# Mutating a minibinder against ribosomal protein S3AE

The binder covers a mixed surface of ribosomal protein S3AE from Pseudomonadota: an N-terminal stretch, a loop with exposed backbone, and helices bearing leucines and arginines. All structures and binding effects here are computed, not measured.

Target sequence: MNSTALRQSCPPGTCDCDRDRLLDDPSADARILRLTLHEERRLIERLENVASLQELEHLQQRMAEQLGIGLAIGPGIEEIRVIRGIGMAFAPQPGLCRKTRKTIPAAIRRCMKQHPEVAYALLNSQDLLRDA

Starting binder, 88 residues: SEELVRRGYALLRDFIENGGDPDEVLARIEEILRSPELTDALLRRLLREAFGAFDGEPGKFSPRQQNEAVRLAHRIERLAAEIRRRAQ

In silico complex, binder last:
């Protein structure tokens, strides 16, 4: 019976994540394995219920610090399109499942549809930085 | 029992928060894992609660400490699986 402490590998052929490879390499960053199915549901719920840019940036920072997930969000990023010219891109990370790479951006997209002011705040912050 | 879960939680959280020797932690947790009162459901709850990623303490622990905790969790899961297999 599988424990819920660490993320289990995806079924064969559905993803290239490999928890055993991460755990066998003592130098590898295995923090992504904390993202169990339960913890992923919690993360997705938090992301889709974000109502401010500050909340989004806070969760973005927590994903990087606690899970090692580097997610860039901003105008002109074309890897994953969101809304109003805003896009997202993941930094390379062993063990980050393909499904998770789809569900995180989908949650943020829903957030920006429900709270368009988050998208506008993001665009305004980038314009101010570019003008400086 | 709930006392076993509480003892296990305290032991694991102390390691996660304060560090220590993972071999010593593993030896101490083994006693709890061998208890017939610790069901698979209680073990799953213990591990989920002790090692949860979004428990409200972001930035308190370094990436190294968090990675060490993941590796300890893995060792505990292997030990628990071995104990359960031998009991069958």

The binder meets this surface with helix 3, helix 4 and the loop between them. Each design is made from, and compared with, the current lead, initially the starting binder.

## Design 1: G59P

Does G59P impair binding to the target?

Result: No, it improves predicted binding. Loop residue Gly59 grazes target Glu65, whereas proline grazes target Gln66, and binder Arg48 gains a salt bridge to target Glu39. Proline may help by stiffening the loop. This design becomes the current lead.

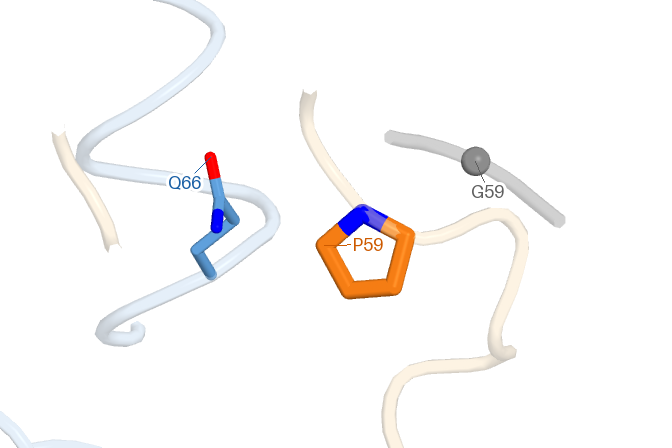
G59P beside target Gln66, with the old residue gray, the new orange and the target's blue. Throughout, dashed lines are the polar contacts of just the one model drawn; the description keeps to bonds found in a majority of the models.

## Design 2: P59A

How should P59A rank against the current lead?

Result: Below it in predicted binding. Alanine sits more fully against target Gln66, but the binder's bridge to Glu39 disappears. Proline's backbone constraint probably matters more than this contact.

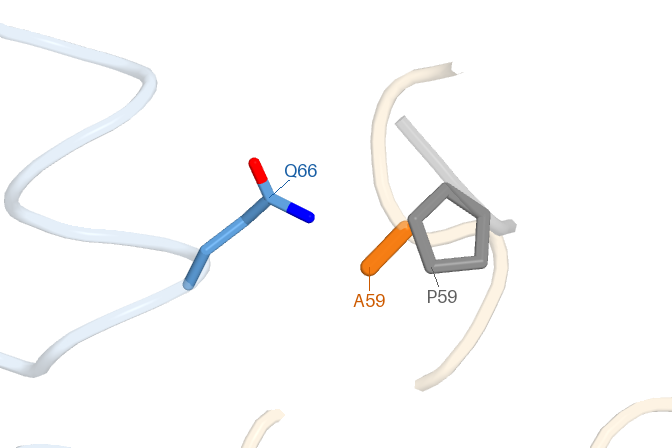
P59A beside target Gln66.

## Design 3: K60T

Does K60T leave affinity intact?

Result: Yes, predicted affinity is about the same. Neither lysine nor threonine at this loop position keeps contact with the target, which may explain the tolerance. Lys60 stays.

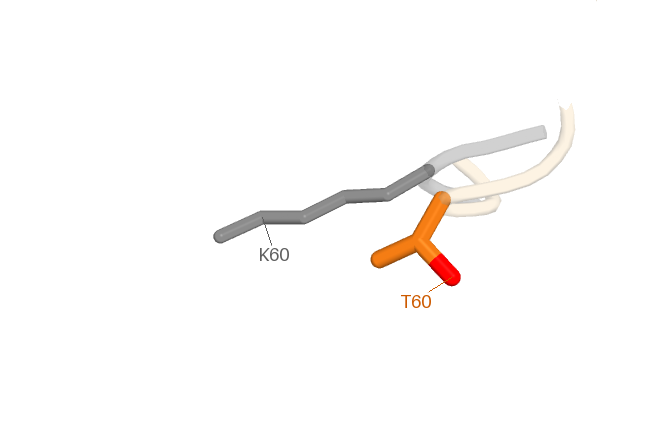
K60T, with no target residue near enough to draw.

## Design 4: D55A

Does D55A retain less affinity than the current lead?

Result: Yes, it is predicted to retain less. Loop residue Asp55 forms a salt bridge with target Arg42. Alanine still touches that arginine and adds a backbone hydrogen bond to target Glu39, which apparently cannot replace the charge pair.

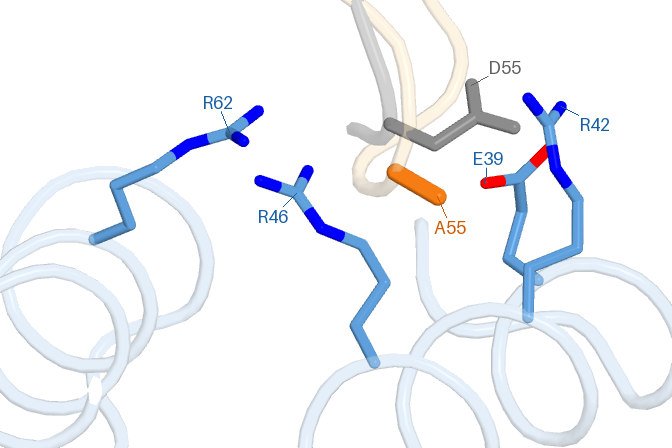
D55A among target Glu39, Arg42, Arg46 and Arg62.

## Design 5: R71M

Is the R71M variant a stronger binder than the current lead?

Result: No, it is modelled as about equivalent. From helix 4, Arg71 hydrogen-bonds to the backbone of target Leu22, Leu23, Asp25 and Ala28. Methionine loses these bonds but lies against target Leu23 and Ala30, so hydrophobic contact may compensate. Arg71 stays.

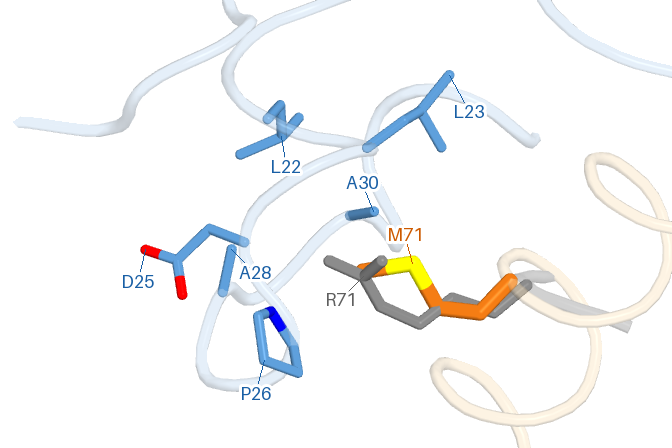
R71M with target Leu22, Leu23, Asp25, Pro26, Ala28 and Ala30.

## Design 6: V70Y

Should I expect V70Y to leave binding intact, or change it?

Result: Expect a large change for the worse. Val70, on helix 4, nestles among target Leu6, Ala30 and Arg34. The tyrosine variant cannot be placed reliably, perhaps because the ring is too bulky.

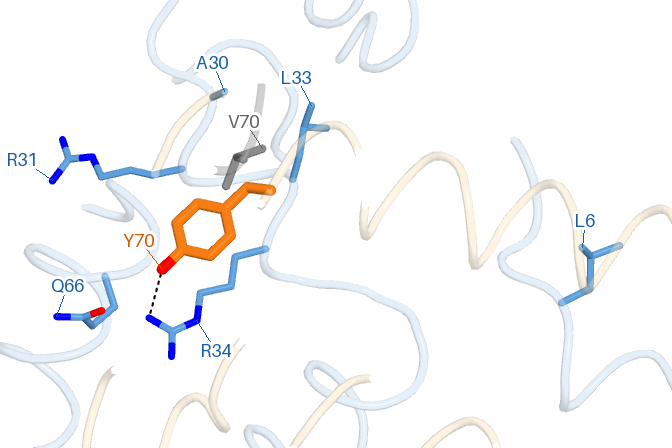
V70Y amid target residues including Leu6, Ala30 and Arg34.

## Design 7: P63E

Does P63E impair binding?

Result: No, predicted binding is essentially intact. Pro63, on helix 4, rests against target Arg31. Glutamate adds a salt bridge there but approaches target Asp29, so attraction and repulsion may cancel. Pro63 stays.

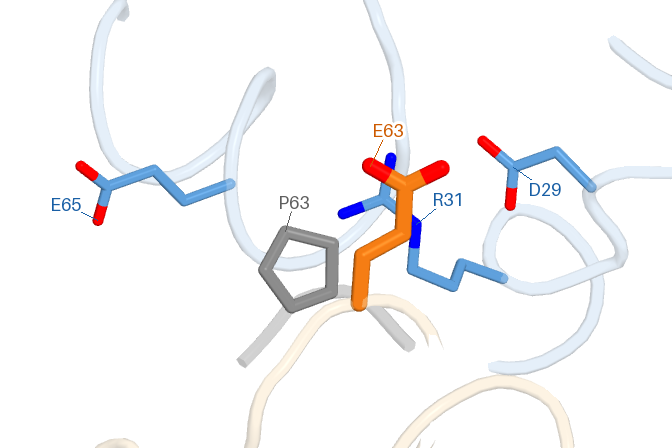
P63E near target Asp29, Arg31 and Glu65.

## Design 8: P58R

Where should P58R rank against the current lead?

Result: Below it, by prediction. Loop residue Pro58 leans on target Arg62, while arginine finds no lasting partner. A looser loop or charge repulsion could be responsible.

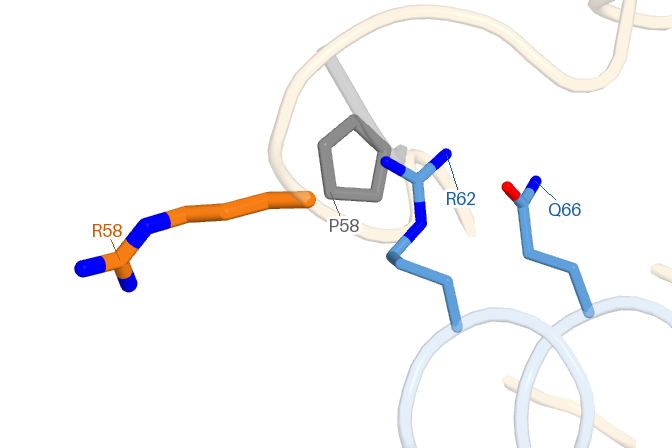
P58R near target Arg62 and Gln66.

## Design 9: G52D

Does G52D leave affinity intact?

Result: No, computed affinity drops. The loop backbone at Gly52 hydrogen-bonds to target Arg34. Aspartate trades this for a salt bridge to target Arg42 and sits near target Glu39. The lost bond and like charges probably outweigh the new bridge.

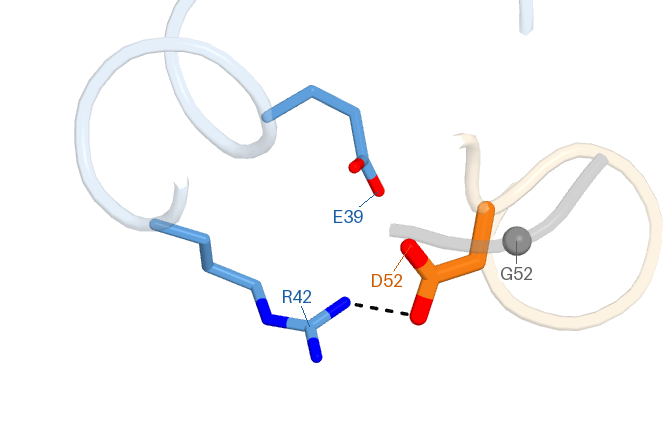
G52D near target Glu39 and Arg42.

## Design 10: E77K

Does E77K retain less affinity than the current lead?

Result: Yes, far less in the prediction. Glu77, on helix 4, touches target Thr4 and hydrogen-bonds to the backbone of target Ala5. Lysine only brushes this stretch, plausibly because it cannot accept that bond.

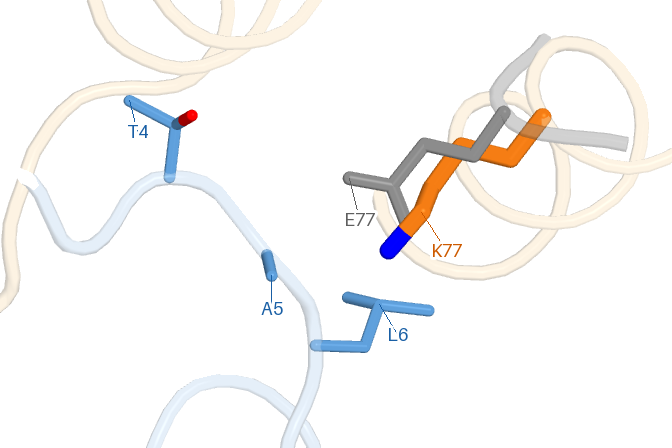
E77K beside target Thr4, Ala5 and Leu6.

## Design 11: N67Y

Is the N67Y variant a stronger binder than the current lead?

Result: No, it is predicted to be far weaker. Asn67, on helix 4, hydrogen-bonds to the backbone of target Ala28 and Ala30. Tyrosine yields no trustworthy model of the complex, suggesting that a ring cannot stand in for the compact amide.

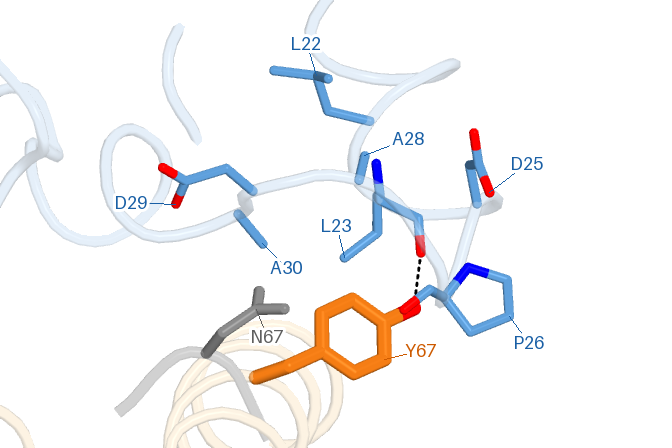
N67Y with target residues including Ala28, Asp29 and Ala30.

## Design 12: N67D

Should I expect N67D to preserve binding, or change it?

Result: Expect much worse binding. Aspartate matches asparagine in size, yet loses the backbone bonds and only skims target Ala30 and Arg31. It lacks the amide's hydrogen-bond donor, and target Asp29 may repel it.

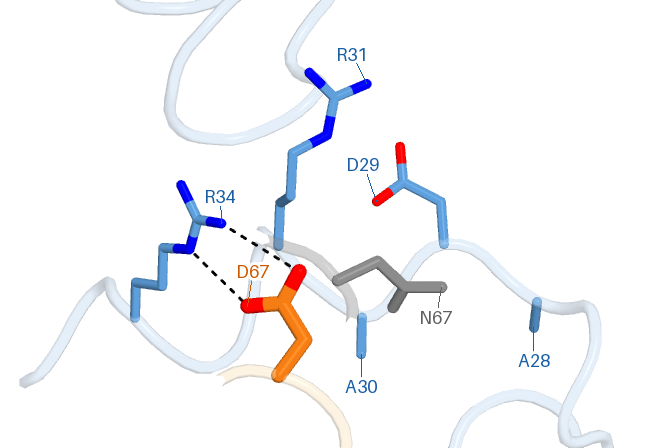
N67D near target Ala28, Asp29, Ala30, Arg31 and Arg34.

## Design 13: E77N

Does E77N impair binding?

Result: Yes, modelled binding is impaired. Asparagine loses the bond to target Ala5 and makes only glancing contacts nearby. It can accept hydrogen bonds, so glutamate's reach or charge probably matters too.

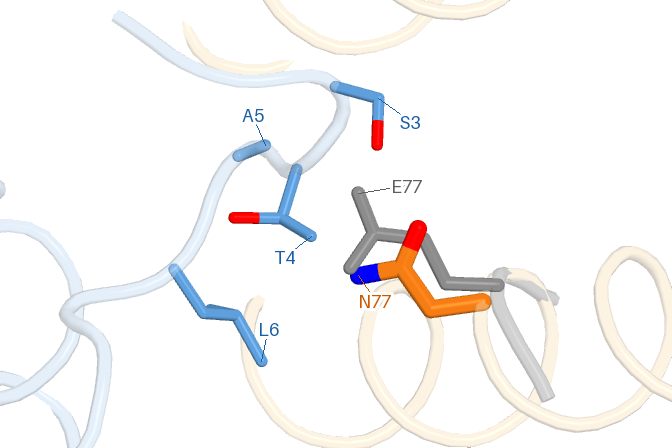
E77N beside target Ser3, Thr4, Ala5 and Leu6.

## Design 14: P59N

How should P59N rank against the current lead?

Result: Below it in computed binding. Asparagine adds a hydrogen bond to target Gln66, but binder Pro58 leaves target Arg62 and binder Arg48 leaves target Glu39. As with glycine and alanine, the loop may be less well held.

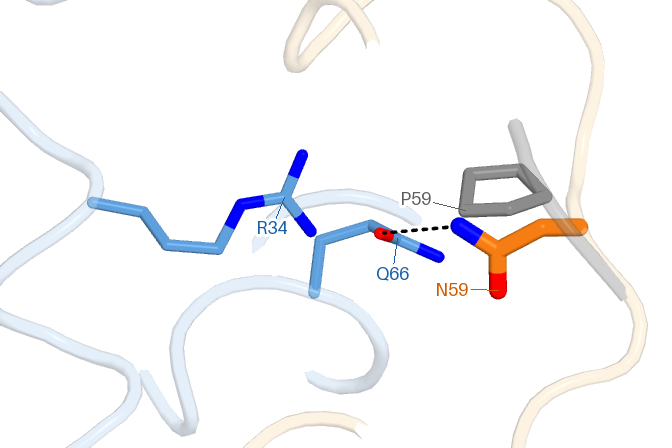
P59N near target Arg34 and Gln66.

## Design 15: F54N

Does F54N leave affinity intact?

Result: No, predicted affinity drops sharply. Phe54 reaches from the loop into a patch of target Leu43, Arg62, Met63, Gln66 and Leu67. Asparagine holds none of these contacts, and is probably too small and polar for the patch.

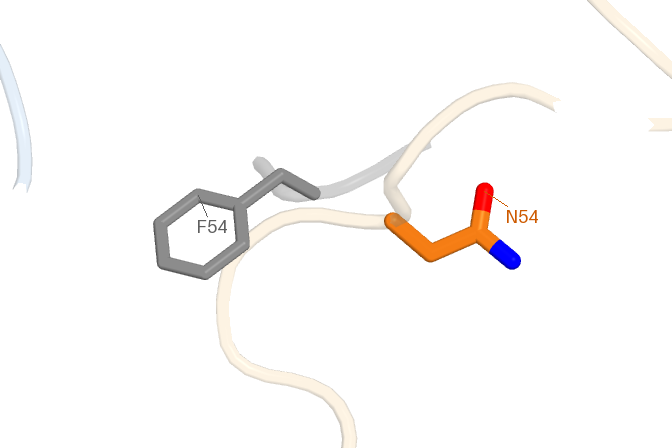
F54N, with no target residue near enough to draw.

## Design 16: R71S

Does R71S retain less affinity than the current lead?

Result: Yes, it is predicted to retain far less. Arg71 spans the target from Leu22 to Ala30, whereas the serine variant has no dependable placement. Since methionine is tolerated, lost reach and packing seem likelier causes than lost charge.

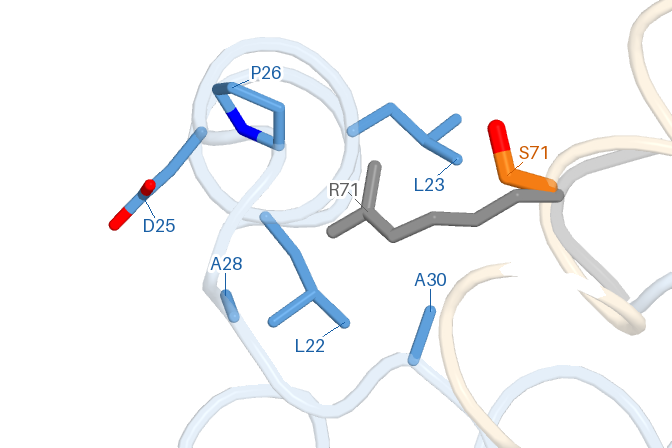
R71S with target Leu22, Leu23, Asp25, Pro26, Ala28 and Ala30.

## Design 17: E68A

Is the E68A variant a stronger binder than the current lead?

Result: Yes, it is predicted to be stronger, and becomes the current lead. Neither residue at this helix 4 position keeps contact with the target, so direct contacts do not explain the gain. Elsewhere, binder Leu43 and Phe51 gain packing, while binder Arg44 and Arg48 lose some. Alanine may stabilize the helix.

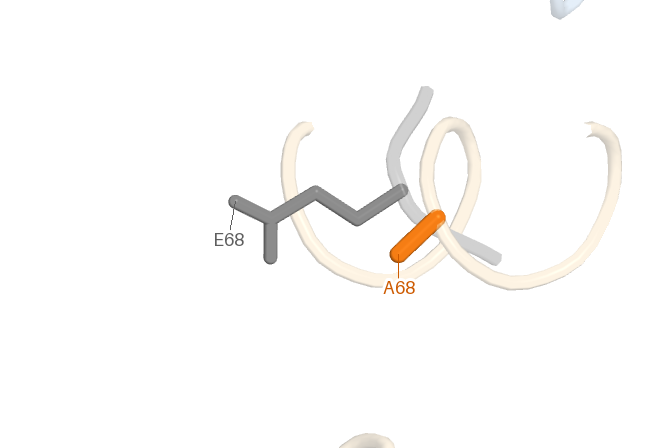
E68A, with no target residue near enough to draw.

## What does this target want from a binder?

The best design carries G59P/E68A and is predicted to bind far better than the start, with a confidently modelled interface.

Final sequence: SEELVRRGYALLRDFIENGGDPDEVLARIEEILRSPELTDALLRRLLREAFGAFDGEPPKFSPRQQNAAVRLAHRIERLAAEIRRRAQ

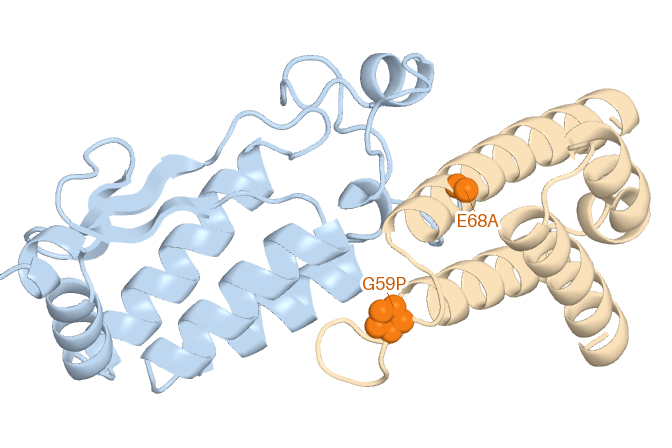
The final complex, target pale blue and binder pale orange, with the G59P/E68A side chains as orange spheres.

In the binder's loop, the predictions favor a large hydrophobic residue at 54, glycine at 52 and prolines at 58 and 59. They also favor an acid at 55, which pairs with target Arg42 earlier and Arg46 in the final model.

On helix 4, they favor asparagine at 67 to bond with the target's backbone, compact valine at 70, a long side chain such as arginine or methionine at 71, and alanine over glutamate at 68. Glutamate beats lysine and asparagine at 77, although its contacts do not persist in the final model. Positions 60 and 63 tolerate the mutations tried.

The predictions argue against bulky rings at binder positions 67 and 70, small polar residues at 54 and 71, and acids at 52 and 67, near the target's own acidic residues. They also caution against trading the loop's glycine or prolines for an extra polar contact.